Biochemist: The standout feature of this target is a cysteine pair in a Cys-Gln-Gly-Cys stretch, the copper-binding motif of the copper resistance protein CopZ. The binder is an 81-residue minibinder that sits beside the second cysteine. Here are the two chains.

Target, CopZ from a cyanobacterium: MTATTPLQLNVPDMACQGCADAIAQAVRRHDPDSQLEADLERKTVWLHTSASEAQVAEAIRNAGYSVA

Starting binder: PGKMYELLSEQGKRVFNILVKKAKEELPEVSEEEVAEVADEHFNPNMVKRLAIKPMSEEEIEEFVDIHKYGVVSEIRRRRA

Predicted starting complex, target first:
Amino acid sequence: MTATTPLQLNVPDMACQGCADAIAQAVRRHDPDSQLEADLERKTVWLHTSASEAQVAEAIRNAGYSVA
Amino acid sequence: PGKMYELLSEQGKRVFNILVKKAKEELPEVSEEEVAEVADEHFNPNMVKRLAIKPMSEEEIEEFVDIHKYGVVSEIRRRRA
């Protein structure tokens, strides 16, 4: 089995772990098996998901966050 | 920290209040004051602006509330664990 390459997105408005959890939930509504890791200092998320980067970015934006 | 609510539009305040109510229902032993405080810390200026300029249907409000309720509830549980 090969590991999937995670999507990397910058989310400048992500200030706390609760925000990261909300972002993770927004993506899970599209892909229930998705996994998110967040770096709050760098404002970066990494997602292992079958959803496209465009779908993920739109989900994050609909949740009220900017995606750089 | 407790200032995001005061910056919210009429729609934004409605959404915030629904969020707090729904989160409180999941955390019956947590005071409404604590739930509201964590919810206020959860909001950011971009969210305040988006809620002010984009009219939302009831379905859109419900989805937004569900996503952010998850984050608020998760944060409170993390703090209390």

Structural biologist: Everything we discuss, shapes and rankings alike, comes from a computer model judging predicted interfaces, not from the bench. Whether any of these designs really binds is unknown.

Biochemist: Start with E10K on helix 2 and R50L on helix 4.

Structural biologist: The pair ranks better and becomes the parent sequence. Residue 10 has no steady target contact in either form. Arg50 hydrogen-bonds to the backbone of the target's Arg61 and rests on its Gly64, while Leu50 only grazes Arg61, Asn62 and Gly64. Perhaps losing a positive charge near Arg61 matters more than losing that bond, but the two swaps aren't separated.

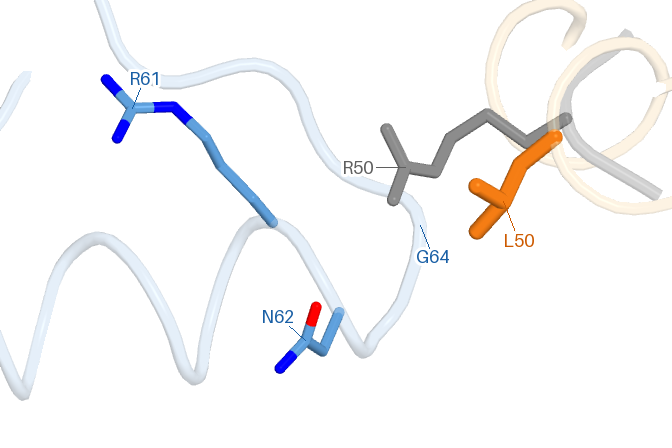
R50L close up, with the old side chain in gray, the new one in orange and the target's Arg61, Asn62 and Gly64 in blue. Dashes in these pictures mark polar contacts in a single prediction; only those that persist from model to model count as bonds in the text.

Biochemist: Next, F64G and G71S, both on helix 5.

Structural biologist: This design ranks far worse, so the parent sequence stays. In the parent, Phe64 rests on the target's Ala63, and Gly71 lies lightly against Gly18, Asp21 and Ala22. With both changed, the model can't settle on how the proteins fit together. Glycine has no side chain to replace the ring's greasy contact, which may be part of the problem.

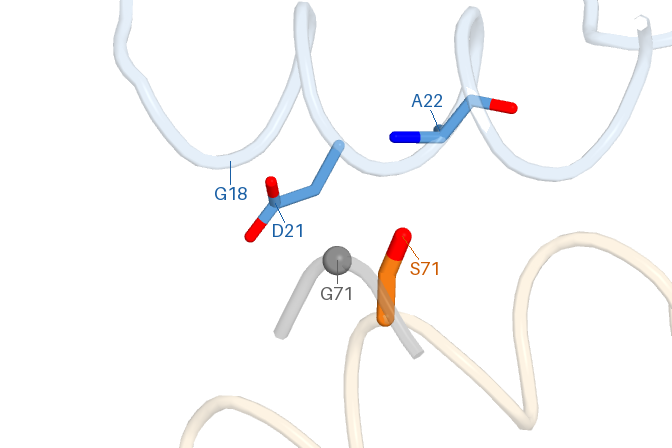
G71S beside the target's Gly18, Asp21 and Ala22.

Biochemist: What about H68Y with R78Y, also on helix 5?

Structural biologist: Far worse, and not carried forward. His68 hydrogen-bonds to the backbone of the target's Ala63 and lies against Ala63 and Tyr65. Arg78 covers Gln17 and forms a salt bridge with Asp21. The modelled pose is again unreliable, so the new contacts can't be read. One plain loss is charge: tyrosine can't replace arginine's salt bridge.

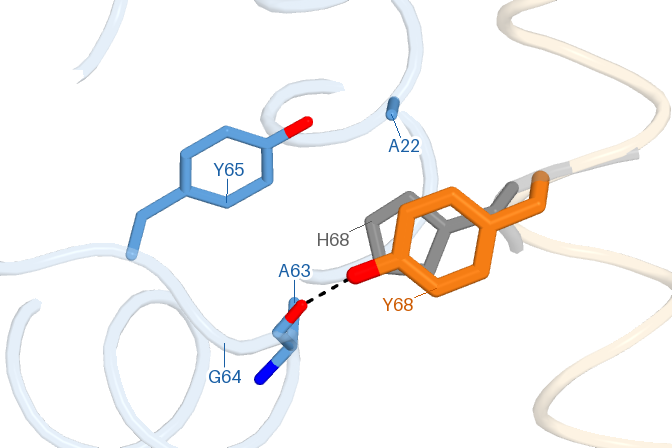
H68Y with the target's Ala22, Ala63, Gly64 and Tyr65.

Biochemist: Now N44K, in the loop before helix 4, together with I67Y on helix 5.

Structural biologist: That pair is expected to hurt badly, and the parent sequence stands. Asn44 touches the target's Asp13, whereas Lys44 moves to Ala15. Ile67 nestles against Ala22, Ala26 and Arg29. Tyr67 reaches Gln25, Ala26, Arg29 and Ala63 but leaves Ala22. The larger, more polar ring may suit this alanine-lined patch less well, though Lys44 could share the blame.

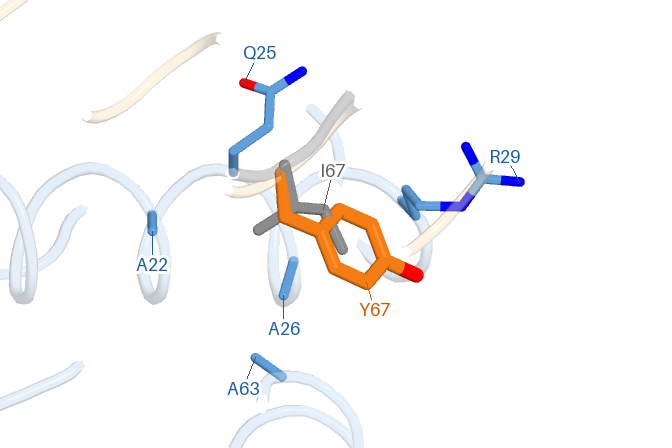
I67Y near the target's Ala22, Gln25, Ala26, Arg29 and Ala63.

Biochemist: Try M47F on helix 4 and R78L on helix 5.

Structural biologist: The design ranks far worse and is dropped. Phe47 keeps Met47's contact with the target's Gly64 and adds Tyr65. Leu78 still covers Gln17 but, being uncharged, loses the salt bridge to Asp21. Elsewhere, the binder's Asn46 trades its bond to the Gly64 backbone for one to Asp13, and Asp66 gains a bond to Gln25. The lost charge pairing may contribute, but it hardly explains so large a drop.

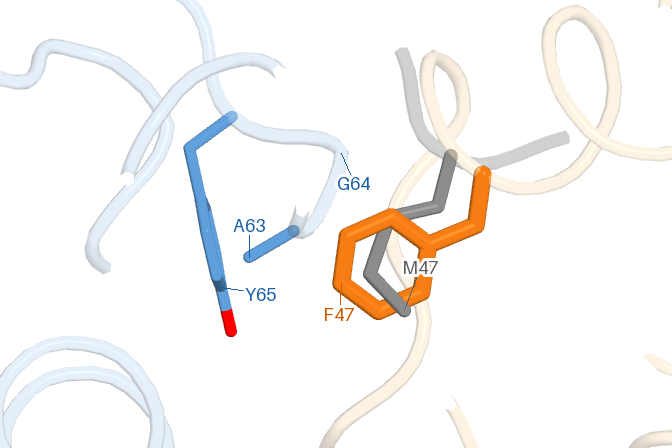
M47F against the target's Ala63, Gly64 and Tyr65.

Biochemist: Then Q11R on helix 2 and V35I on helix 3.

Structural biologist: This one ranks better and is the new parent sequence. Neither position steadily touches the target, before or after. The one new contact is elsewhere: the binder's Lys54 hydrogen-bonds to the target's Asn62. Nothing in the contacts ties that to either swap, so the cause stays open.

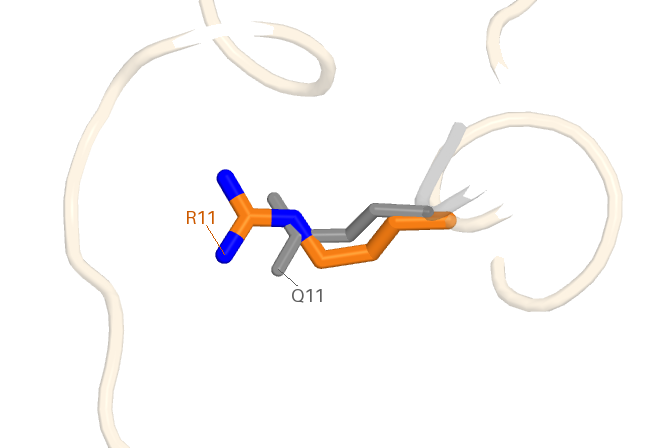
Q11R, with no target residue close enough to be drawn.

Biochemist: On that parent, take I67V and H68L, neighbors on helix 5.

Structural biologist: They rank worse together, though not drastically so, and the parent sequence is kept. Val67 holds the target's Ala22 and Ala26 but loses Arg29, as a shorter side chain might. Leu68 still meets Tyr65, but it can't make histidine's hydrogen bond to the Ala63 backbone. The binder's Asp66 also loses its salt bridge with Arg29, while His42 gains Gly18 and Asn44 gains Asp13. The missing polar contact at 68 is a plausible cost.

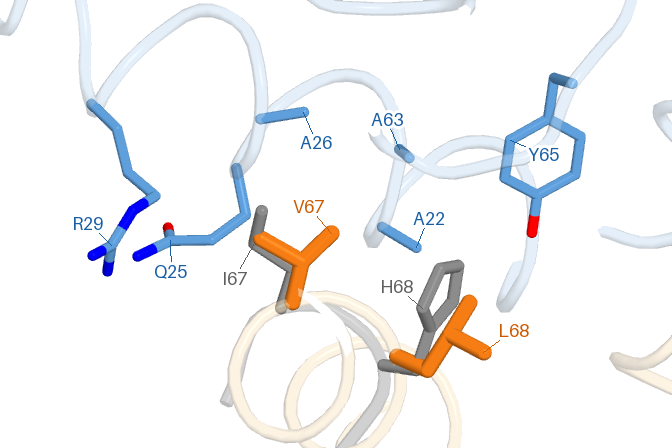
I67V and H68L with the target's Ala22, Gln25, Ala26, Arg29, Ala63 and Tyr65.

Biochemist: How does H42Y on helix 3 fare beside I67F?

Structural biologist: Far worse, so neither is kept. His42 sits on the target's Cys19. Tyr42 touches Gly18 and Cys19 and hydrogen-bonds to Tyr65. Phe67 keeps Ala22 and Ala26 and adds Ile23 and Ala63, but gives up Arg29, and the binder's Glu63 and Asp66 lose Arg29 too. Two added rings may simply be too bulky here, despite their new contacts.

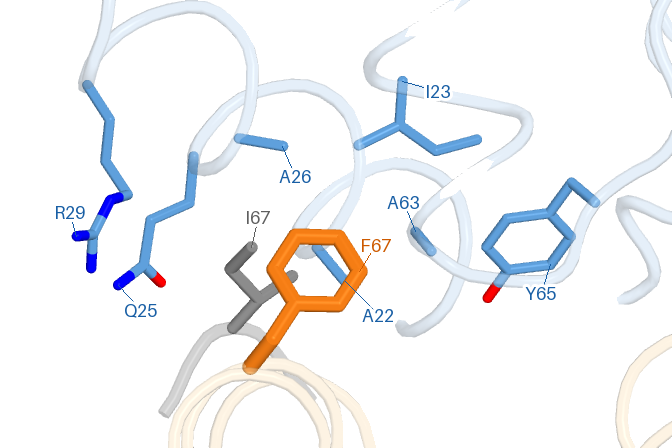
I67F among the target's Ala22, Ile23, Gln25, Ala26, Arg29, Ala63 and Tyr65.

Biochemist: Consider N44Y in the loop and Y70N on helix 5.

Structural biologist: This pair also ranks far worse, leaving the parent sequence unchanged. Tyr44 gains firm contacts with the target's Asp13, Ala15, Cys19 and Tyr65, where Asn44 made only glancing ones. Tyr70 covers Asp21 and Gln25 and hydrogen-bonds to Arg28, but the smaller Asn70 keeps only Gln25. The binder's Ile67 and Asp66 also lose Arg29, and His68 loses Ala63. Giving up the ring at 70 probably costs more than Tyr44 returns.

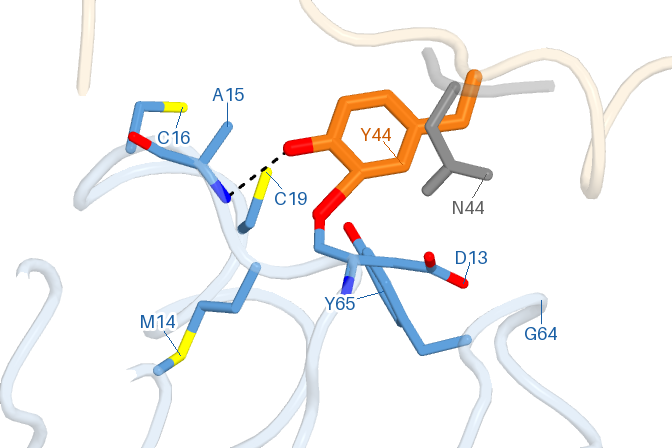
N44Y with the target's Asp13, Met14, Ala15, Cys16, Cys19, Gly64 and Tyr65.

Biochemist: Next, E63R paired with I67V on helix 5.

Structural biologist: No real change in rank, so the parent sequence stays. Glu63 lies against the target's Arg29. Arg63 does too, now with like charges close together. Val67 loses Arg29 but keeps both alanines and picks up Gln25, while the binder's Asp66 drops its salt bridge to Arg29. The model seems to tolerate a less favorable charge pattern here.

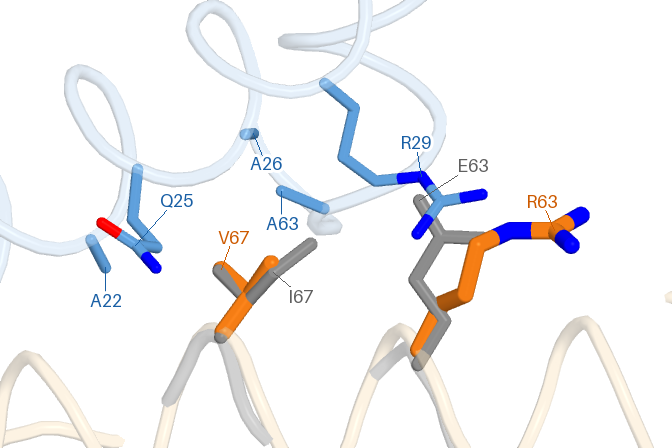
I67V and E63R around the target's Ala22, Gln25, Ala26, Arg29 and Ala63.

Biochemist: And N46F on helix 4 with I67L?

Structural biologist: It ranks about level, and the parent sequence is retained. Asn46 hydrogen-bonds to the backbone of the target's Gly64, while Phe46 instead lies on Gly64, Tyr65 and Ser66. Leu67 keeps all of Ile67's contacts and adds Gln25 and Ala63. Against that, the binder's Asp66 loses Arg29 and His68 loses Ala63. Greasy contact may be making up for the lost polar bond.

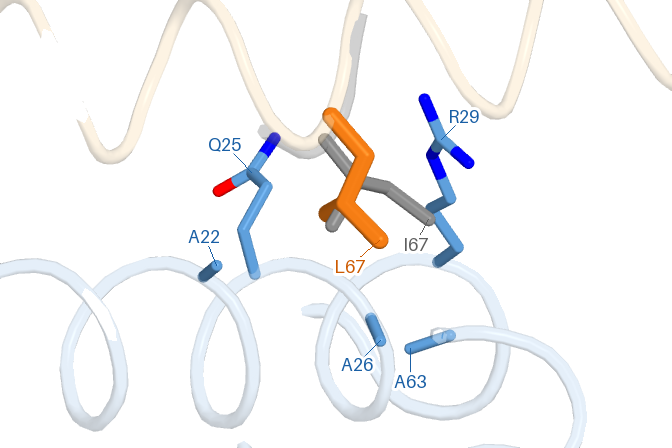
I67L with the target's Ala22, Gln25, Ala26, Arg29 and Ala63.

Biochemist: Look at N44H in the loop and E75L near the end of helix 5.

Structural biologist: The pair is expected to hurt a great deal and isn't kept. Asn44 and His44 both make only light contact, His44 with the target's Asp13 alone. Glu75 hydrogen-bonds to the backbone of Gly18, a bond Leu75 can't make, although it rests on the same glycine. The binder's Asn46 and Met47 lose Gly64 as well. Losing a polar group at 75 is a reasonable partial explanation.

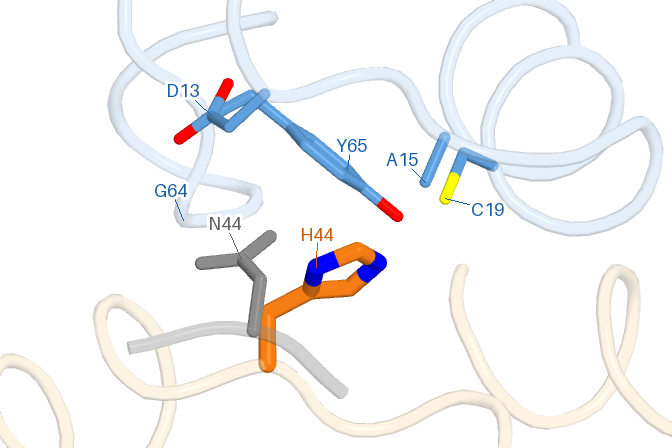
N44H by the target's Asp13, Ala15, Cys19, Gly64 and Tyr65.

Biochemist: Now F64Y and G71K on helix 5.

Structural biologist: Far worse, and the parent sequence holds. Phe64 had rested on the target's Ala63, and Gly71 had lightly met Gly18, Asp21 and Ala22. The model gives no dependable pose for the new pair. Lysine is far larger than glycine, so crowding at 71 is one possibility, but Tyr64 isn't tested separately.

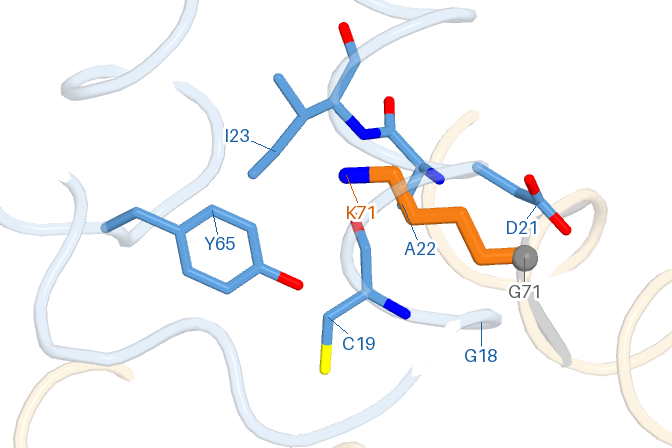
G71K laid onto the earlier design's pose, near the target's Gly18, Cys19, Asp21, Ala22, Ile23 and Tyr65.

Biochemist: What do E63F and R78W do?

Structural biologist: Very little to the rank, so they aren't carried forward. Phe63 keeps Glu63's contact with the target's Arg29 and adds Ala26. Trp78 loses Arg78's contact with Gln17. The binder's Ile67 moves from Ala22 and Arg29 to Gln25 and Ala63, and Glu75 gains Cys16. Gains and losses may roughly cancel.

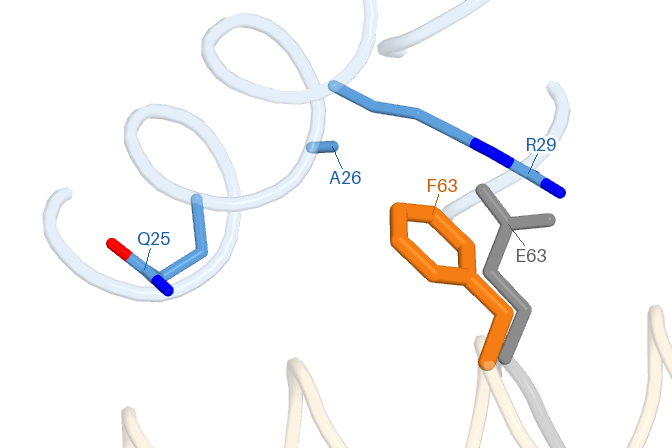
E63F with the target's Gln25, Ala26 and Arg29.

Biochemist: Return to helix 3 with H42F, alongside G71S on helix 5.

Structural biologist: This design ranks far worse, and the parent sequence remains. Phe42 leaves the target's Cys19 for Cys16 and Gly18. Ser71 hydrogen-bonds to the backbone of Gly18 and Ala22, yet the binder's Ser74 loses Asp21 entirely. Even serine's small added bulk may disturb the close approach at 71, but Phe42 changed too.

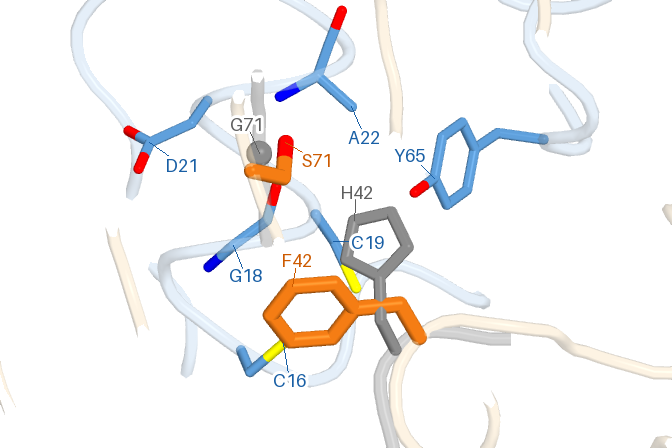
H42F and G71S near the target's Cys16, Gly18, Cys19, Asp21, Ala22 and Tyr65.

Biochemist: Then H42M, with R78E.

Structural biologist: Rank barely moves, and the parent sequence stays. Met42 keeps the target's Cys19 and adds Cys16 and Gly18. Glu78 still covers Gln17 but puts a negative charge near Asp21. The binder's Glu75 gains Cys16 and Gly18, while Asp66 loses Arg29 and His68 loses Ala63. Methionine's flexible, greasy chain seems acceptable beside the cysteines.

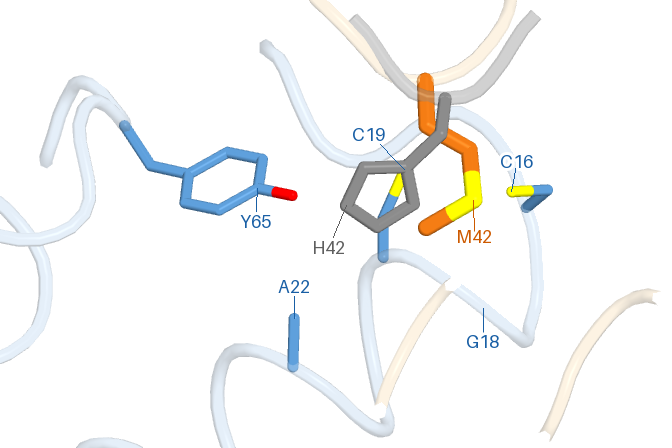
H42M beside the target's Cys16, Gly18, Cys19, Ala22 and Tyr65.

Biochemist: Try Y70W and E75K on helix 5.

Structural biologist: A large drop in rank, so both are set aside. Trp70 keeps the target's Gln25 but loses Asp21 and the hydrogen bond to Arg28. Lys75 only brushes Cys16, without Glu75's bond to the Gly18 backbone. Arg78 does regain its salt bridge with Asp21, but His42 leaves Cys19. The lost polar contacts at 70 and 75 probably both matter.

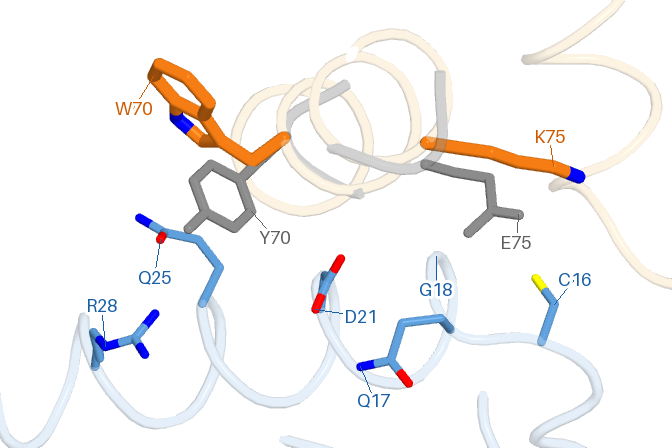
Y70W and E75K with the target's Cys16, Gln17, Gly18, Asp21, Gln25 and Arg28.

Biochemist: Next come P1S, at the very start of the chain, and F64W on helix 5.

Structural biologist: Together they rank better and give a new parent sequence. Residue 1 has no steady target contact either way. Trp64 keeps Phe64's place on the target's Ala63 and adds hydrogen bonds to the backbone of Asn62 and Ala63. A large ring that can also hydrogen-bond plausibly suits this spot, though P1S isn't tested apart from it.

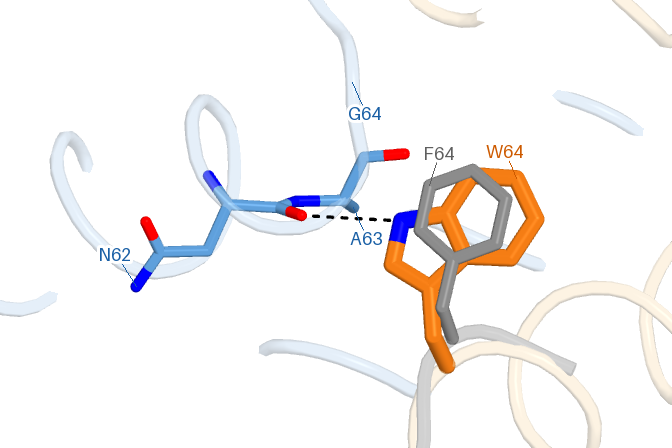
F64W against the target's Asn62, Ala63 and Gly64.

Biochemist: And on that parent, D66M with I67V?

Structural biologist: About the same rank, so the parent sequence is unchanged. Asp66 only skims the target's Arg29, and Met66 has no steady contact. Val67 keeps Ala22 and Ala26 but loses Arg29. With so little contact at 66 to begin with, there may be little to lose.

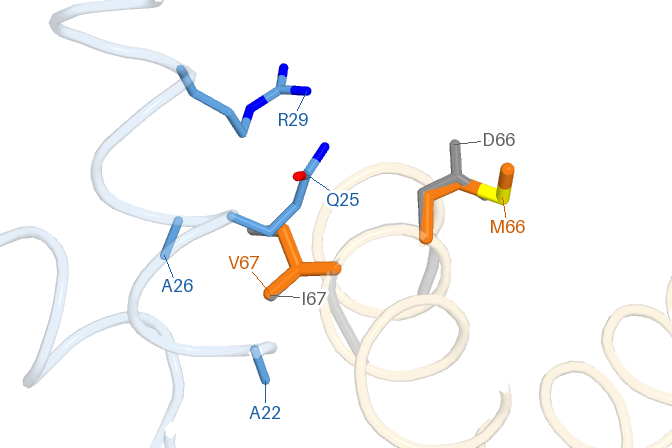
I67V and D66M with the target's Ala22, Gln25, Ala26 and Arg29.

Biochemist: So which design comes out on top?

Structural biologist: The one carrying E10K, R50L, Q11R, V35I, P1S and F64W. It ranks far better than the starting binder, and its predicted interface is confident.

Best design: SGKMYELLSKRGKRVFNILVKKAKEELPEVSEEEIAEVADEHFNPNMVKLLAIKPMSEEEIEEWVDIHKYGVVSEIRRRRA

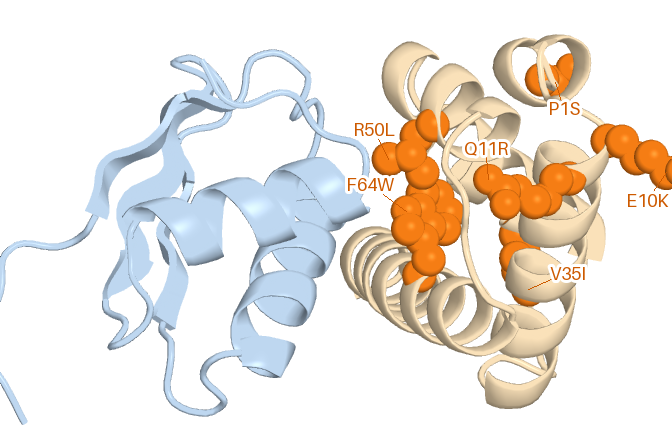
The whole final complex, with the target in pale blue, the binder in pale orange and the side chains that differ from the start as orange spheres.

Biochemist: What does this target want from a binder?

Structural biologist: The predictions favor a helix 5 that mixes greasy and polar side chains. At 64, a large aromatic should cover the target's Ala63, and tryptophan looks best. At 67, a mid-sized aliphatic suits Ala22 and Ala26: valine and leucine appear in level-ranking designs, while both aromatics appear in poor ones. Histidine at 68 can bond to the Ala63 backbone, and tyrosine at 70 covers Asp21 and Gln25.

Biochemist: And toward the cysteines?

Structural biologist: Keep glutamate at 75 for the Gly18 backbone, serine at 74 for Asp21, and glycine at 71, since every design that fills 71 ranks far worse. On helix 3, histidine or methionine at 42 looks safer than an aromatic. Near Gly64, keep methionine at 47; asparagine or phenylalanine can serve at 46. Leave asparagine at 44, where extra contact brought no predicted gain.

Biochemist: Where is there freedom, and how firm is all this?

Structural biologist: Positions 63 and 66 look tolerant, and 78 accepts some changes but not all. Avoid bulk at 71 and the loss of polar groups at 68 and 75. Because the swaps came in pairs, these are leanings to test one at a time, not rules.